# Mutating a minibinder against a putative pterin-4-alpha-carbinolamine dehydratase

The target is a putative pterin-4-alpha-carbinolamine dehydratase from Modestobacter.

Target sequence: MARRILLNPDELSDALEELPEWAGDVHGIHRRVKGIDFRSAARCVTALADVAEELDHHPDVEISYGNLTVHLITHSVDGVTELDVEFARRADVHLDDAGETA

Starting minibinder: SLERIEALEKMIEQLEEVVRLLREEGAPVDKEIRRKVFRALNSHNNMSDSLEEALAKVKRKLKDVKDKEAFIEKAEEAIEIAKEFLEEERRARQ

A model of the two together, with the target as the first chain:
Amino acid sequence: MARRILLNPDELSDALEELPEWAGDVHGIHRRVKGIDFRSAARCVTALADVAEELDHHPDVEISYGNLTVHLITHSVDGVTELDVEFARRADVHLDDAGETA
Amino acid sequence: SLERIEALEKMIEQLEEVVRLLREEGAPVDKEIRRKVFRALNSHNNMSDSLEEALAKVKRKLKDVKDKEAFIEKAEEAIEIAKEFLEEERRARQ
């Protein structure tokens, strides 16, 4: 069960080693999907909404000119937490699918 | 931008230090070395789509590399990528 526990830089580095599509630091991580049309991006965001409900945790999302970008930070503690990493892990399933069809 | 130049310079410096530790000081590819490399590769904001894609490819290759020479080769690949983008950023500033 993921929680709102802040990760230090080493812990985040360990976590991101297993999430090569994600980048950033303890102040926020992100993943960008290039070459995705708007409808496909919207479908992907709908799937991410299911993850958000499961975790009671919501990403910041941008859809802009063929890019879908997902940003993760736990605003209440002003940093990246275990919950953000868990969201990223689950989100990868859907973001990988979106990138394959793009 | 100056911010992108500074970030690329820092990434290159960090990766070159890792290569030096591995080649000259006999460091193993252990958890601390892997942390240094991934922190360098992950610590970028507002970089170009092309750079982020290139770095993701290197990270995917590095994820399971255990052989020291293969690890050095991939770290050097990342250094070359960063240097190419640094040159582009510097030229755009002129």
């Amino acid at each position: 069960m993921a929680r709102r526990i802040l990760l230090n830089p080493d812990e985040l580095s360990d976590a991101l080693e297993e999430l090569p599509e994600w980048a950033g630091d303890v102040h926020g991580i992100h993943r960008r999907v290039k070459g995705i049309d708007f409808r496909s991006a919207a479908r992907c965001v709908t799937a991410l909404a299911d993850v958000a409900e499961e975790l009671d945790h919501h990403p910041d999302v941008e859809i802009s000119y063929g890019n879908l970008t997902v940003h993760l930070i736990t605003h209440s503690v002003d940093g990246v937490t275990e919950l953000d990493v868990e969201f990223a892990r689950r989100a990868d399933v859907h973001l990988d699918d979106a990138g394959e069809t793009a | 931008s100056l911010e992108r130049i500074e970030a690329l310079e820092k990434m290159i410096e960090q990766l070159e230090e890792v290569v030096r530790l591995l080649r000259e000081e006999g460091a193993p590819v252990d958890k601390e070395i892997r942390r240094k490399v991934f922190r360098a590769l992950n610590s970028h904001n507002n970089m170009s789509d092309s750079l982020e894609e290139a770095l993701a490819k290197v990270k995917r290759k590095l994820k399971d590399v255990k052989d020291k020479e293969a690890f050095i080769e991939k770290a050097e690949e990342a250094i070359e990528i960063a240097k190419e983008f640094l040159e582009e950023e510097r030229r755009a500033r002129q």

All structures and binding effects described here are predicted by computation, and none has been measured in a laboratory.

## The middle of helix 2 and helix 3

Step 1 mutates the binder's second helix with F38N. This variant is predicted to lose much of its affinity for the target. F38 rests against the target's E17, whereas the smaller, polar asparagine only grazes E17 and S13. The binder's K63 also stops leaning on target E18. A glutamate has a hydrocarbon stem beneath its charged tip, and covering that stem is probably what makes the ring useful. The starting design remains the parent sequence.

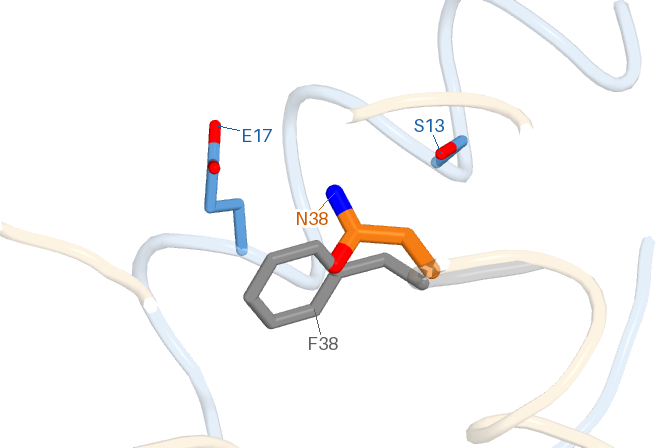
F38N near target S13 and E17, with the old side chain in gray, the new one in orange and target residues in blue. The close-ups each come from a single predicted structure, whose polar contacts are dashed; the text follows the consensus of the predictions, so the two can differ.

Step 2 makes A56V in helix 3. Honestly, the mutant looks like an improvement in predicted binding. Alanine hardly reaches the target's loop residues P20 and E21, while valine settles against E21. Its extra methyl groups seem to fill a small gap without adding a charge. A56V becomes part of the parent sequence.

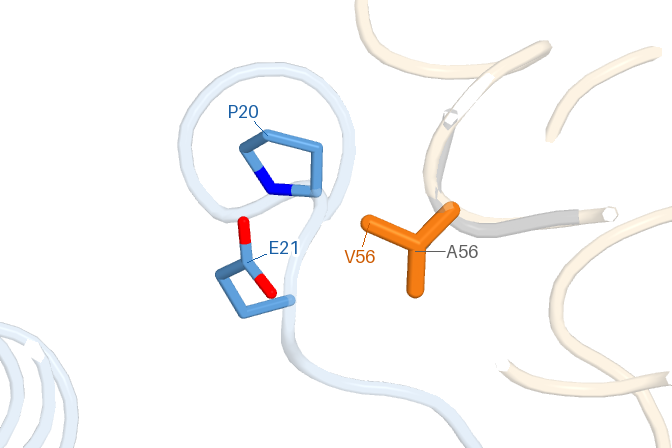
A56V beside target P20 and E21.

## The connecting loop and the target's strands

Step 3 makes S43T in the loop between binder helices 2 and 3. After this mutation, the predicted affinity is about the same. Serine skims target G24, and threonine skims G24 and D25. Neither forms a firm contact, so the added methyl group appears to have little to do. The parent sequence keeps S43.

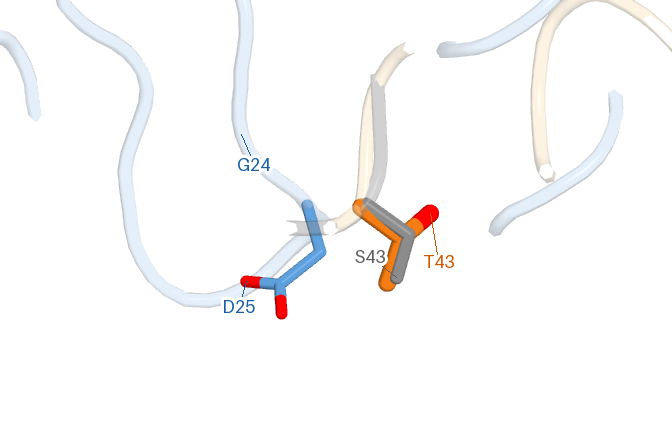
S43T next to target G24 and D25.

Step 4 combines S43A with D49E in helix 3. The variant is expected to gain affinity. Like serine, A43 only brushes target G24. In the parent sequence, D49 lies against target R32 and K34 and forms a salt bridge with R32. The longer E49 keeps its hold on R32, gives up the packing with K34 and hydrogen bonds to target N67. Nearby, binder N42 comes to rest on target A23, and M47 gains a backbone hydrogen bond with target R32.

Glutamate's extra reach may suit this surface, but neither mutation is tested alone, so the credit goes to the pair. Both join A56V in the parent sequence.

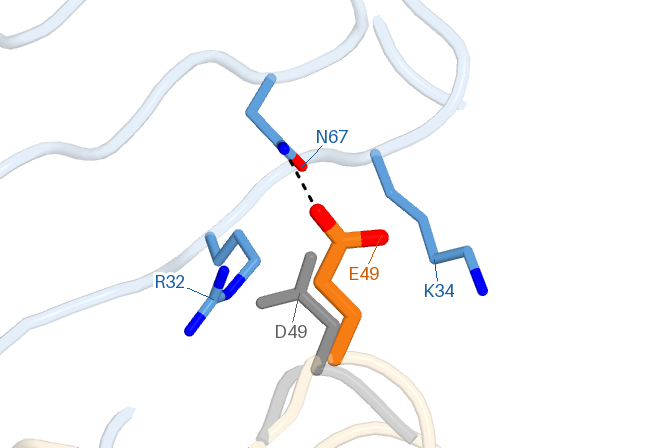
D49E among target R32, K34 and N67.

Step 5 makes E52Q in helix 3. The mutant looks like a large step backward in the predictions. E52 hydrogen bonds to target H30 and forms a salt bridge with R32. Glutamine preserves the hydrogen bond but cannot supply the charge, and binder R39 and N42 also lose contacts. Because the two side chains are nearly the same shape, the negative charge is the likely reason glutamate does better. E52 stays.

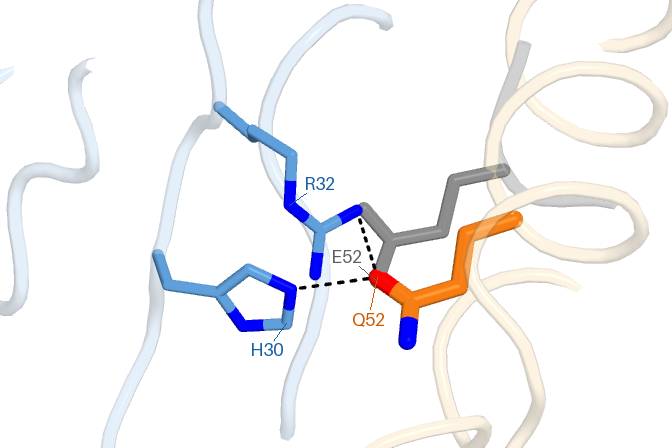
E52Q facing target H30 and R32.

## Around the target's helix and the loop that follows it

Step 6 pairs H44S in the binder's loop with K63D in helix 3. After these mutations, the computed affinity is far lower, and the binder has no reliable placement on the target. In the parent sequence, H44 lightly touches target A23, G24 and H30, while K63 lies along E18 and forms a salt bridge with it. An aspartate would bring negative charge to an already acidic patch. Repulsion is plausible, although H44S may contribute too. Both mutations are dropped.

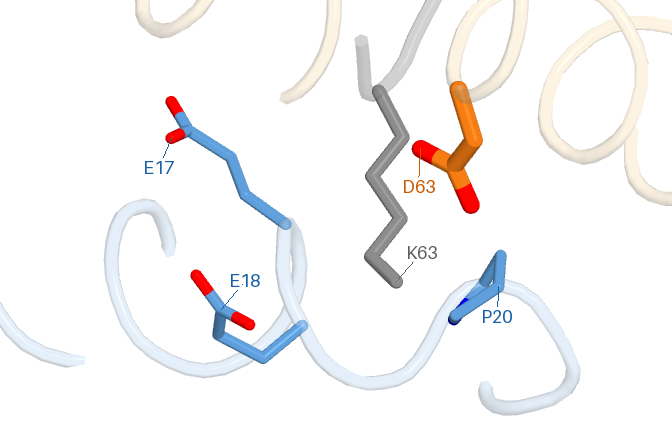
K63D near target E17, E18 and P20.

Step 7 makes K59I in helix 3. This variant is predicted to lose a great deal of affinity, and its bound position is also uncertain. K59 lies against target P20 and hydrogen bonds to the backbone of P20 and W22. Isoleucine offers a hydrophobic surface but no side-chain donor. The lysine's amino group therefore appears to anchor the binder to this loop, and K59 is retained.

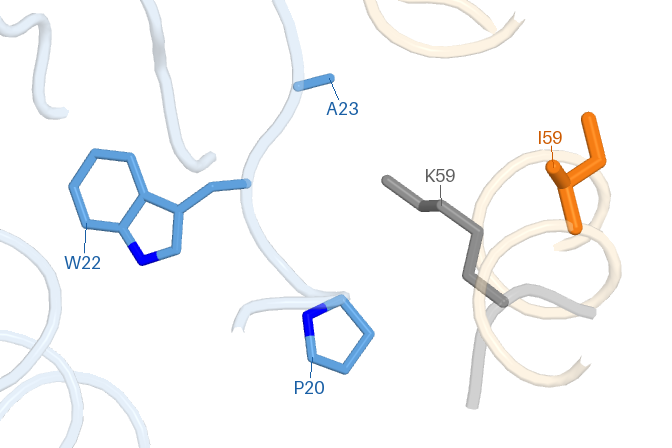
K59I, laid onto the parent sequence's pose, beside target P20, W22 and A23.

Step 8 combines N42Q in helix 2 with K63S. Honestly, the mutant looks like a major setback for modelled binding. N42 nestles against target L16 and A23, and its backbone hydrogen bonds to that of G24. Q42 loses these contacts and bonds to the backbone of P9 instead. S63 trades the salt bridge and packing with target E18 for a hydrogen bond to the backbone of E17.

Binder E49 and E53 gain contacts with target K34, but R35 and M47 lose some of theirs. This looks like a shifted interface in which the new bonds fail to repay the old, though the blame cannot be divided between the mutations. Neither is kept.

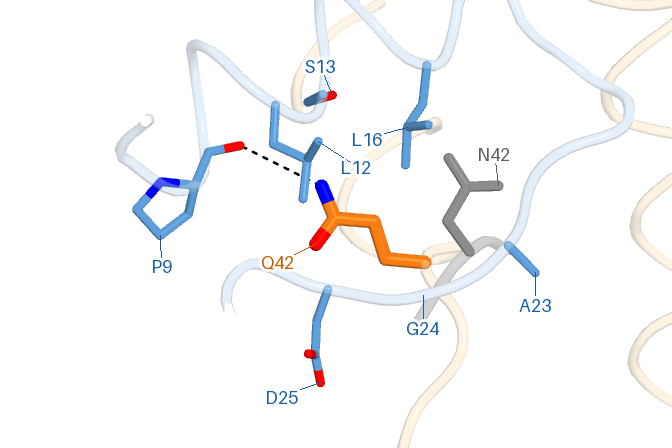
N42Q with target P9, L12, S13, L16, A23, G24 and D25.

Step 9 makes R35Y in helix 2 and H44F in the loop. With both in place, the predicted affinity is much lower and no dependable complex emerges. R35 lies across target D10, S13 and D14, forming salt bridges with the aspartates and a backbone hydrogen bond with S13. Tyrosine cannot replace that charge pairing. This is a likely cost, but the simultaneous loss of H44 and its light contacts clouds the explanation. The parent sequence is unchanged.

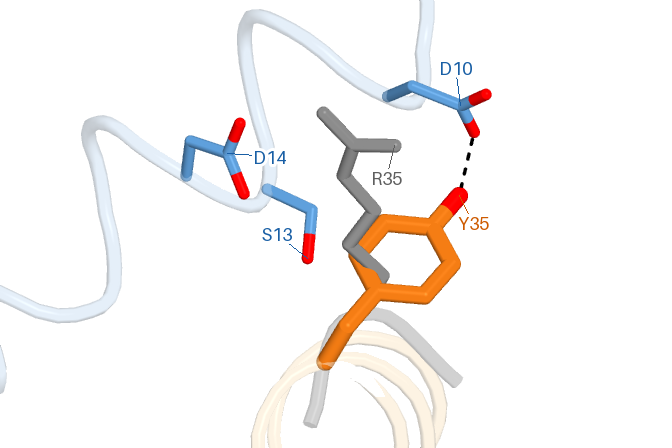
R35Y over target D10, S13 and D14.

Step 10 pairs R34K in helix 2 with R60Y in helix 3. The variant is expected to lose affinity. K34 on the binder preserves the salt bridge to target E17. R60 rests on target P20 and pairs with the charge of E21, whereas Y60 lies against both and offers E21 a hydrogen bond. Binder N45 and K63 gain contacts, while R39 and N42 lose some. Giving up the E21 salt bridge may be the cost, though R34K cannot be ruled out. Both arginines stay.

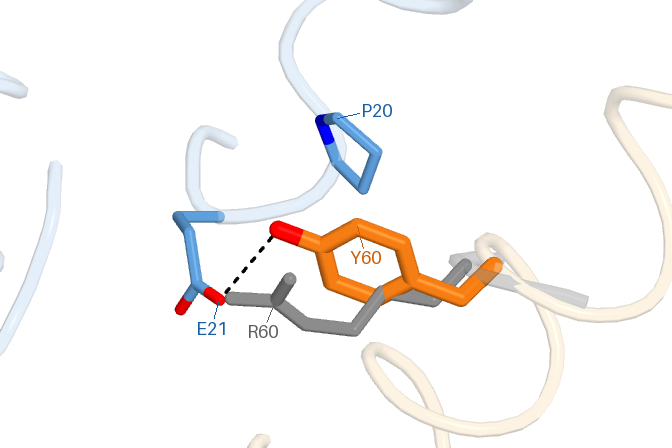
R60Y against target P20 and E21.

Step 11 combines R35K with K59L. This mutant looks far weaker in the predictions, which cannot settle on how it binds. Lysine keeps the charge of R35 but lacks the broad guanidinium group suited to spanning target D10 and D14. Leucine, like isoleucine in step 7, cannot hydrogen bond through its side chain to target P20 and W22. That loss could be enough by itself, so the step says little about lysine at position 35. Neither mutation is carried forward.

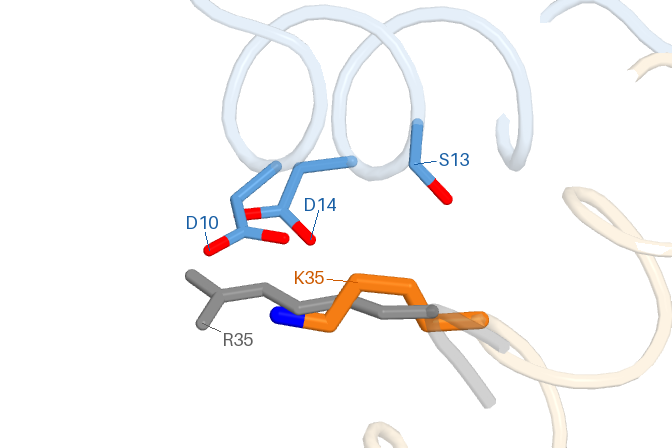
R35K over target D10, S13 and D14.

## The strand-facing side and its neighbors

Step 12 makes E53F in helix 3. After E53F, the computed affinity is lower. The glutamate's salt bridge with target K34 gives way to a ring lying against R32 and K34, and binder R35, R39 and M47 each lose contact with part of the target. This basic patch seems to prefer an opposite charge to extra hydrophobic surface. E53 remains.

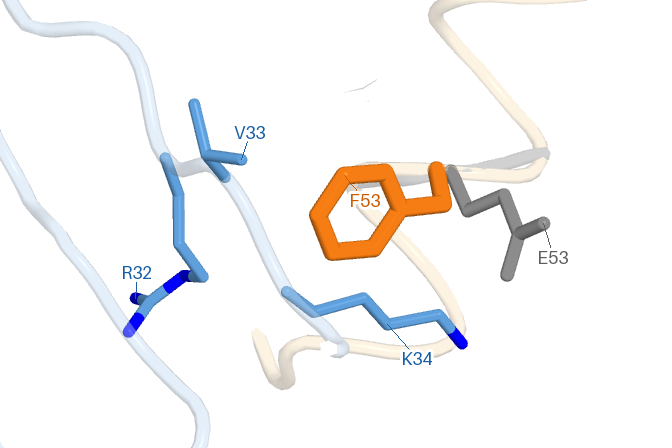
E53F beside target R32, V33 and K34.

Step 13 tests H44F alone. The variant is predicted to bind more weakly. Histidine brushes target A23, G24 and H30, while phenylalanine brushes only H30, and binder R35, R39 and N42 lose contacts. Such faint local contacts do not explain the result well, although histidine may help position the loop. The loss is milder than in step 9, suggesting that R35Y adds harm of its own there. H44 is kept.

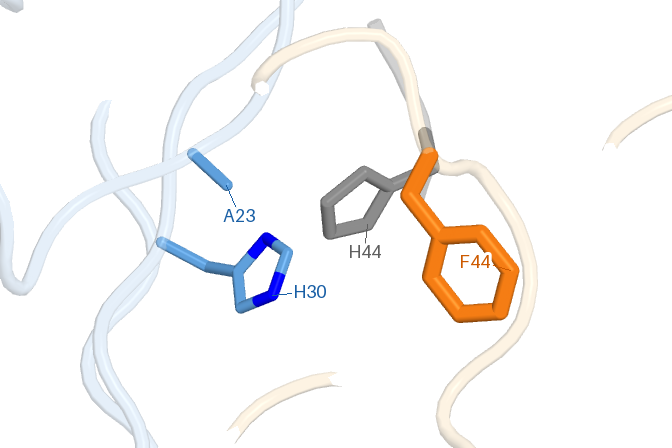
H44F near target A23 and H30.

Step 14 makes V56R and K57R in helix 3. Honestly, the mutant looks like a big step backward in predicted affinity. R56 still lies against target E21 and even adds a salt bridge, while neither residue at position 57 holds a lasting contact. Binder M47 loses its backbone hydrogen bond with target R32. These contacts do not account for so large a drop, though arginine might crowd a space that suits valine. Both mutations are discarded.

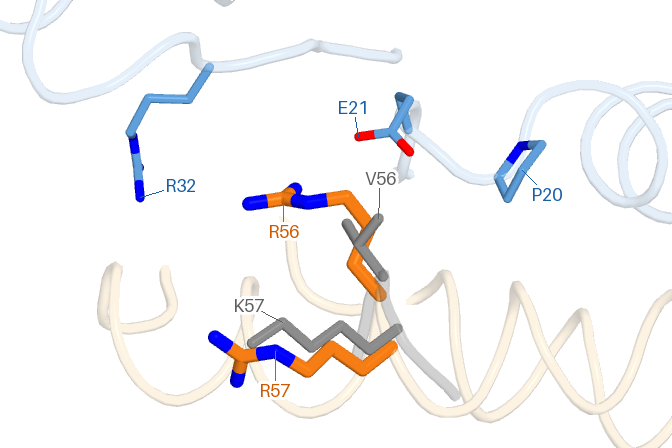
V56R and K57R, with target P20, E21 and R32.

Step 15 pairs F38Y with E52S. After these mutations, the modelled affinity is far lower. Y38 rests on target E17 as phenylalanine does. S52, however, loses the hydrogen bond to H30 and the salt bridge to R32, which it now scarcely reaches. Binder E49 also loses its bridge to R32 and R39 loses contacts, although E53 gains packing with target K34. Step 5 makes the missing charge at position 52 the likelier cause, without clearing F38Y. The parent sequence stands.

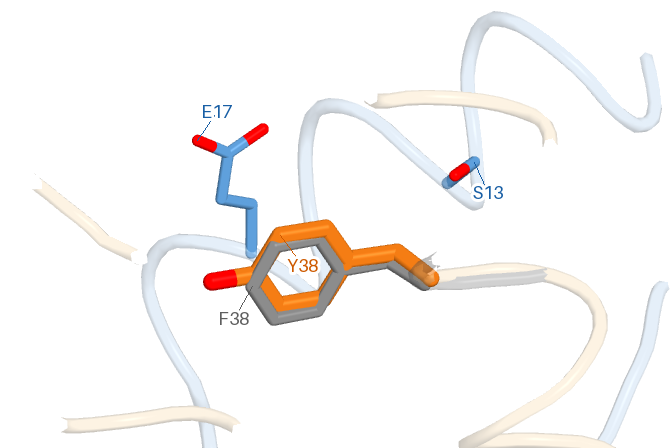
F38Y near target S13 and E17.

## The start of helix 2 and the connecting loop

Step 16 combines K31D in helix 2 with N45S in the loop. The variant is expected to lose much of its affinity. K31 forms a salt bridge with target D14, and N45 grazes H30, but neither replacement keeps a stable contact. Binder R35, R39 and M47 lose interactions as well. Reversing the charge opposite D14 is the more obvious suspect, though it is not tested separately. Neither mutation is kept.

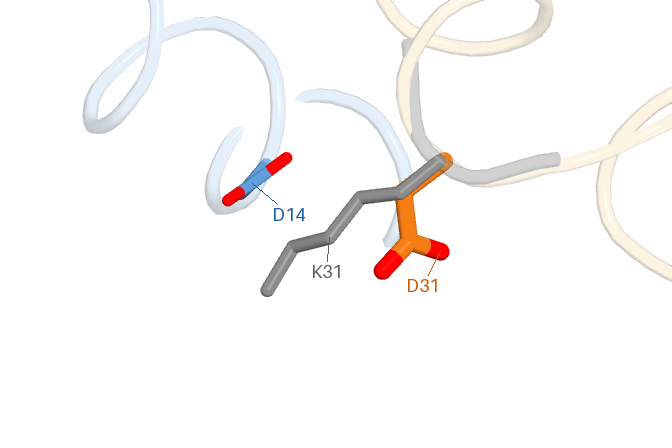
K31D near target D14.

## What this target wants from a binder

The best design is the one from step 4, carrying S43A, D49E and A56V. It is predicted to bind far better than the starting design, with a confidently modelled interface.

Final sequence: SLERIEALEKMIEQLEEVVRLLREEGAPVDKEIRRKVFRALNAHNNMSESLEEALVKVKRKLKDVKDKEAFIEKAEEAIEIAKEFLEEERRARQ

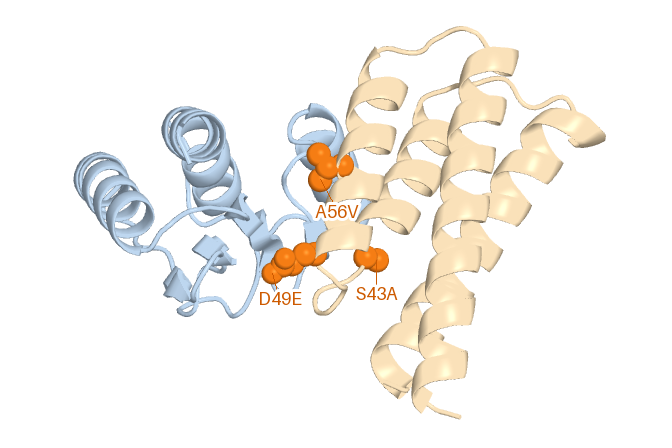
The final complex, with the target in pale blue, the binder in pale orange and side chains that differ from the start as orange spheres.

The predictions favor a binder that matches two oppositely charged regions. Long, basic side chains at binder positions 31, 34, 35, 39, 60 and 63 meet the target's acidic D10, D14, E17, E18 and E21. Glutamates at binder positions 49, 52 and 53 meet target R32 and K34, with hydrogen bonds to H30 and N67. Single mutations support the charges at 52 and 53, while the case for the others rests on modelled contacts and paired mutations.

The predictions also favor a lysine at 59 to bond with the target loop's backbone, an aromatic ring at 38 over target E17, and a compact hydrophobic residue at 56 against target E21. N42 and H44 are worth preserving near target A23 and G24, while position 43 appears to accept several small side chains.

The changes to avoid are neutralizing or reversing paired charges, replacing polar anchors with hydrophobic groups, and shrinking F38 to a small polar residue. A new contact is not enough by itself, since several variants gain one and are still predicted to bind more weakly.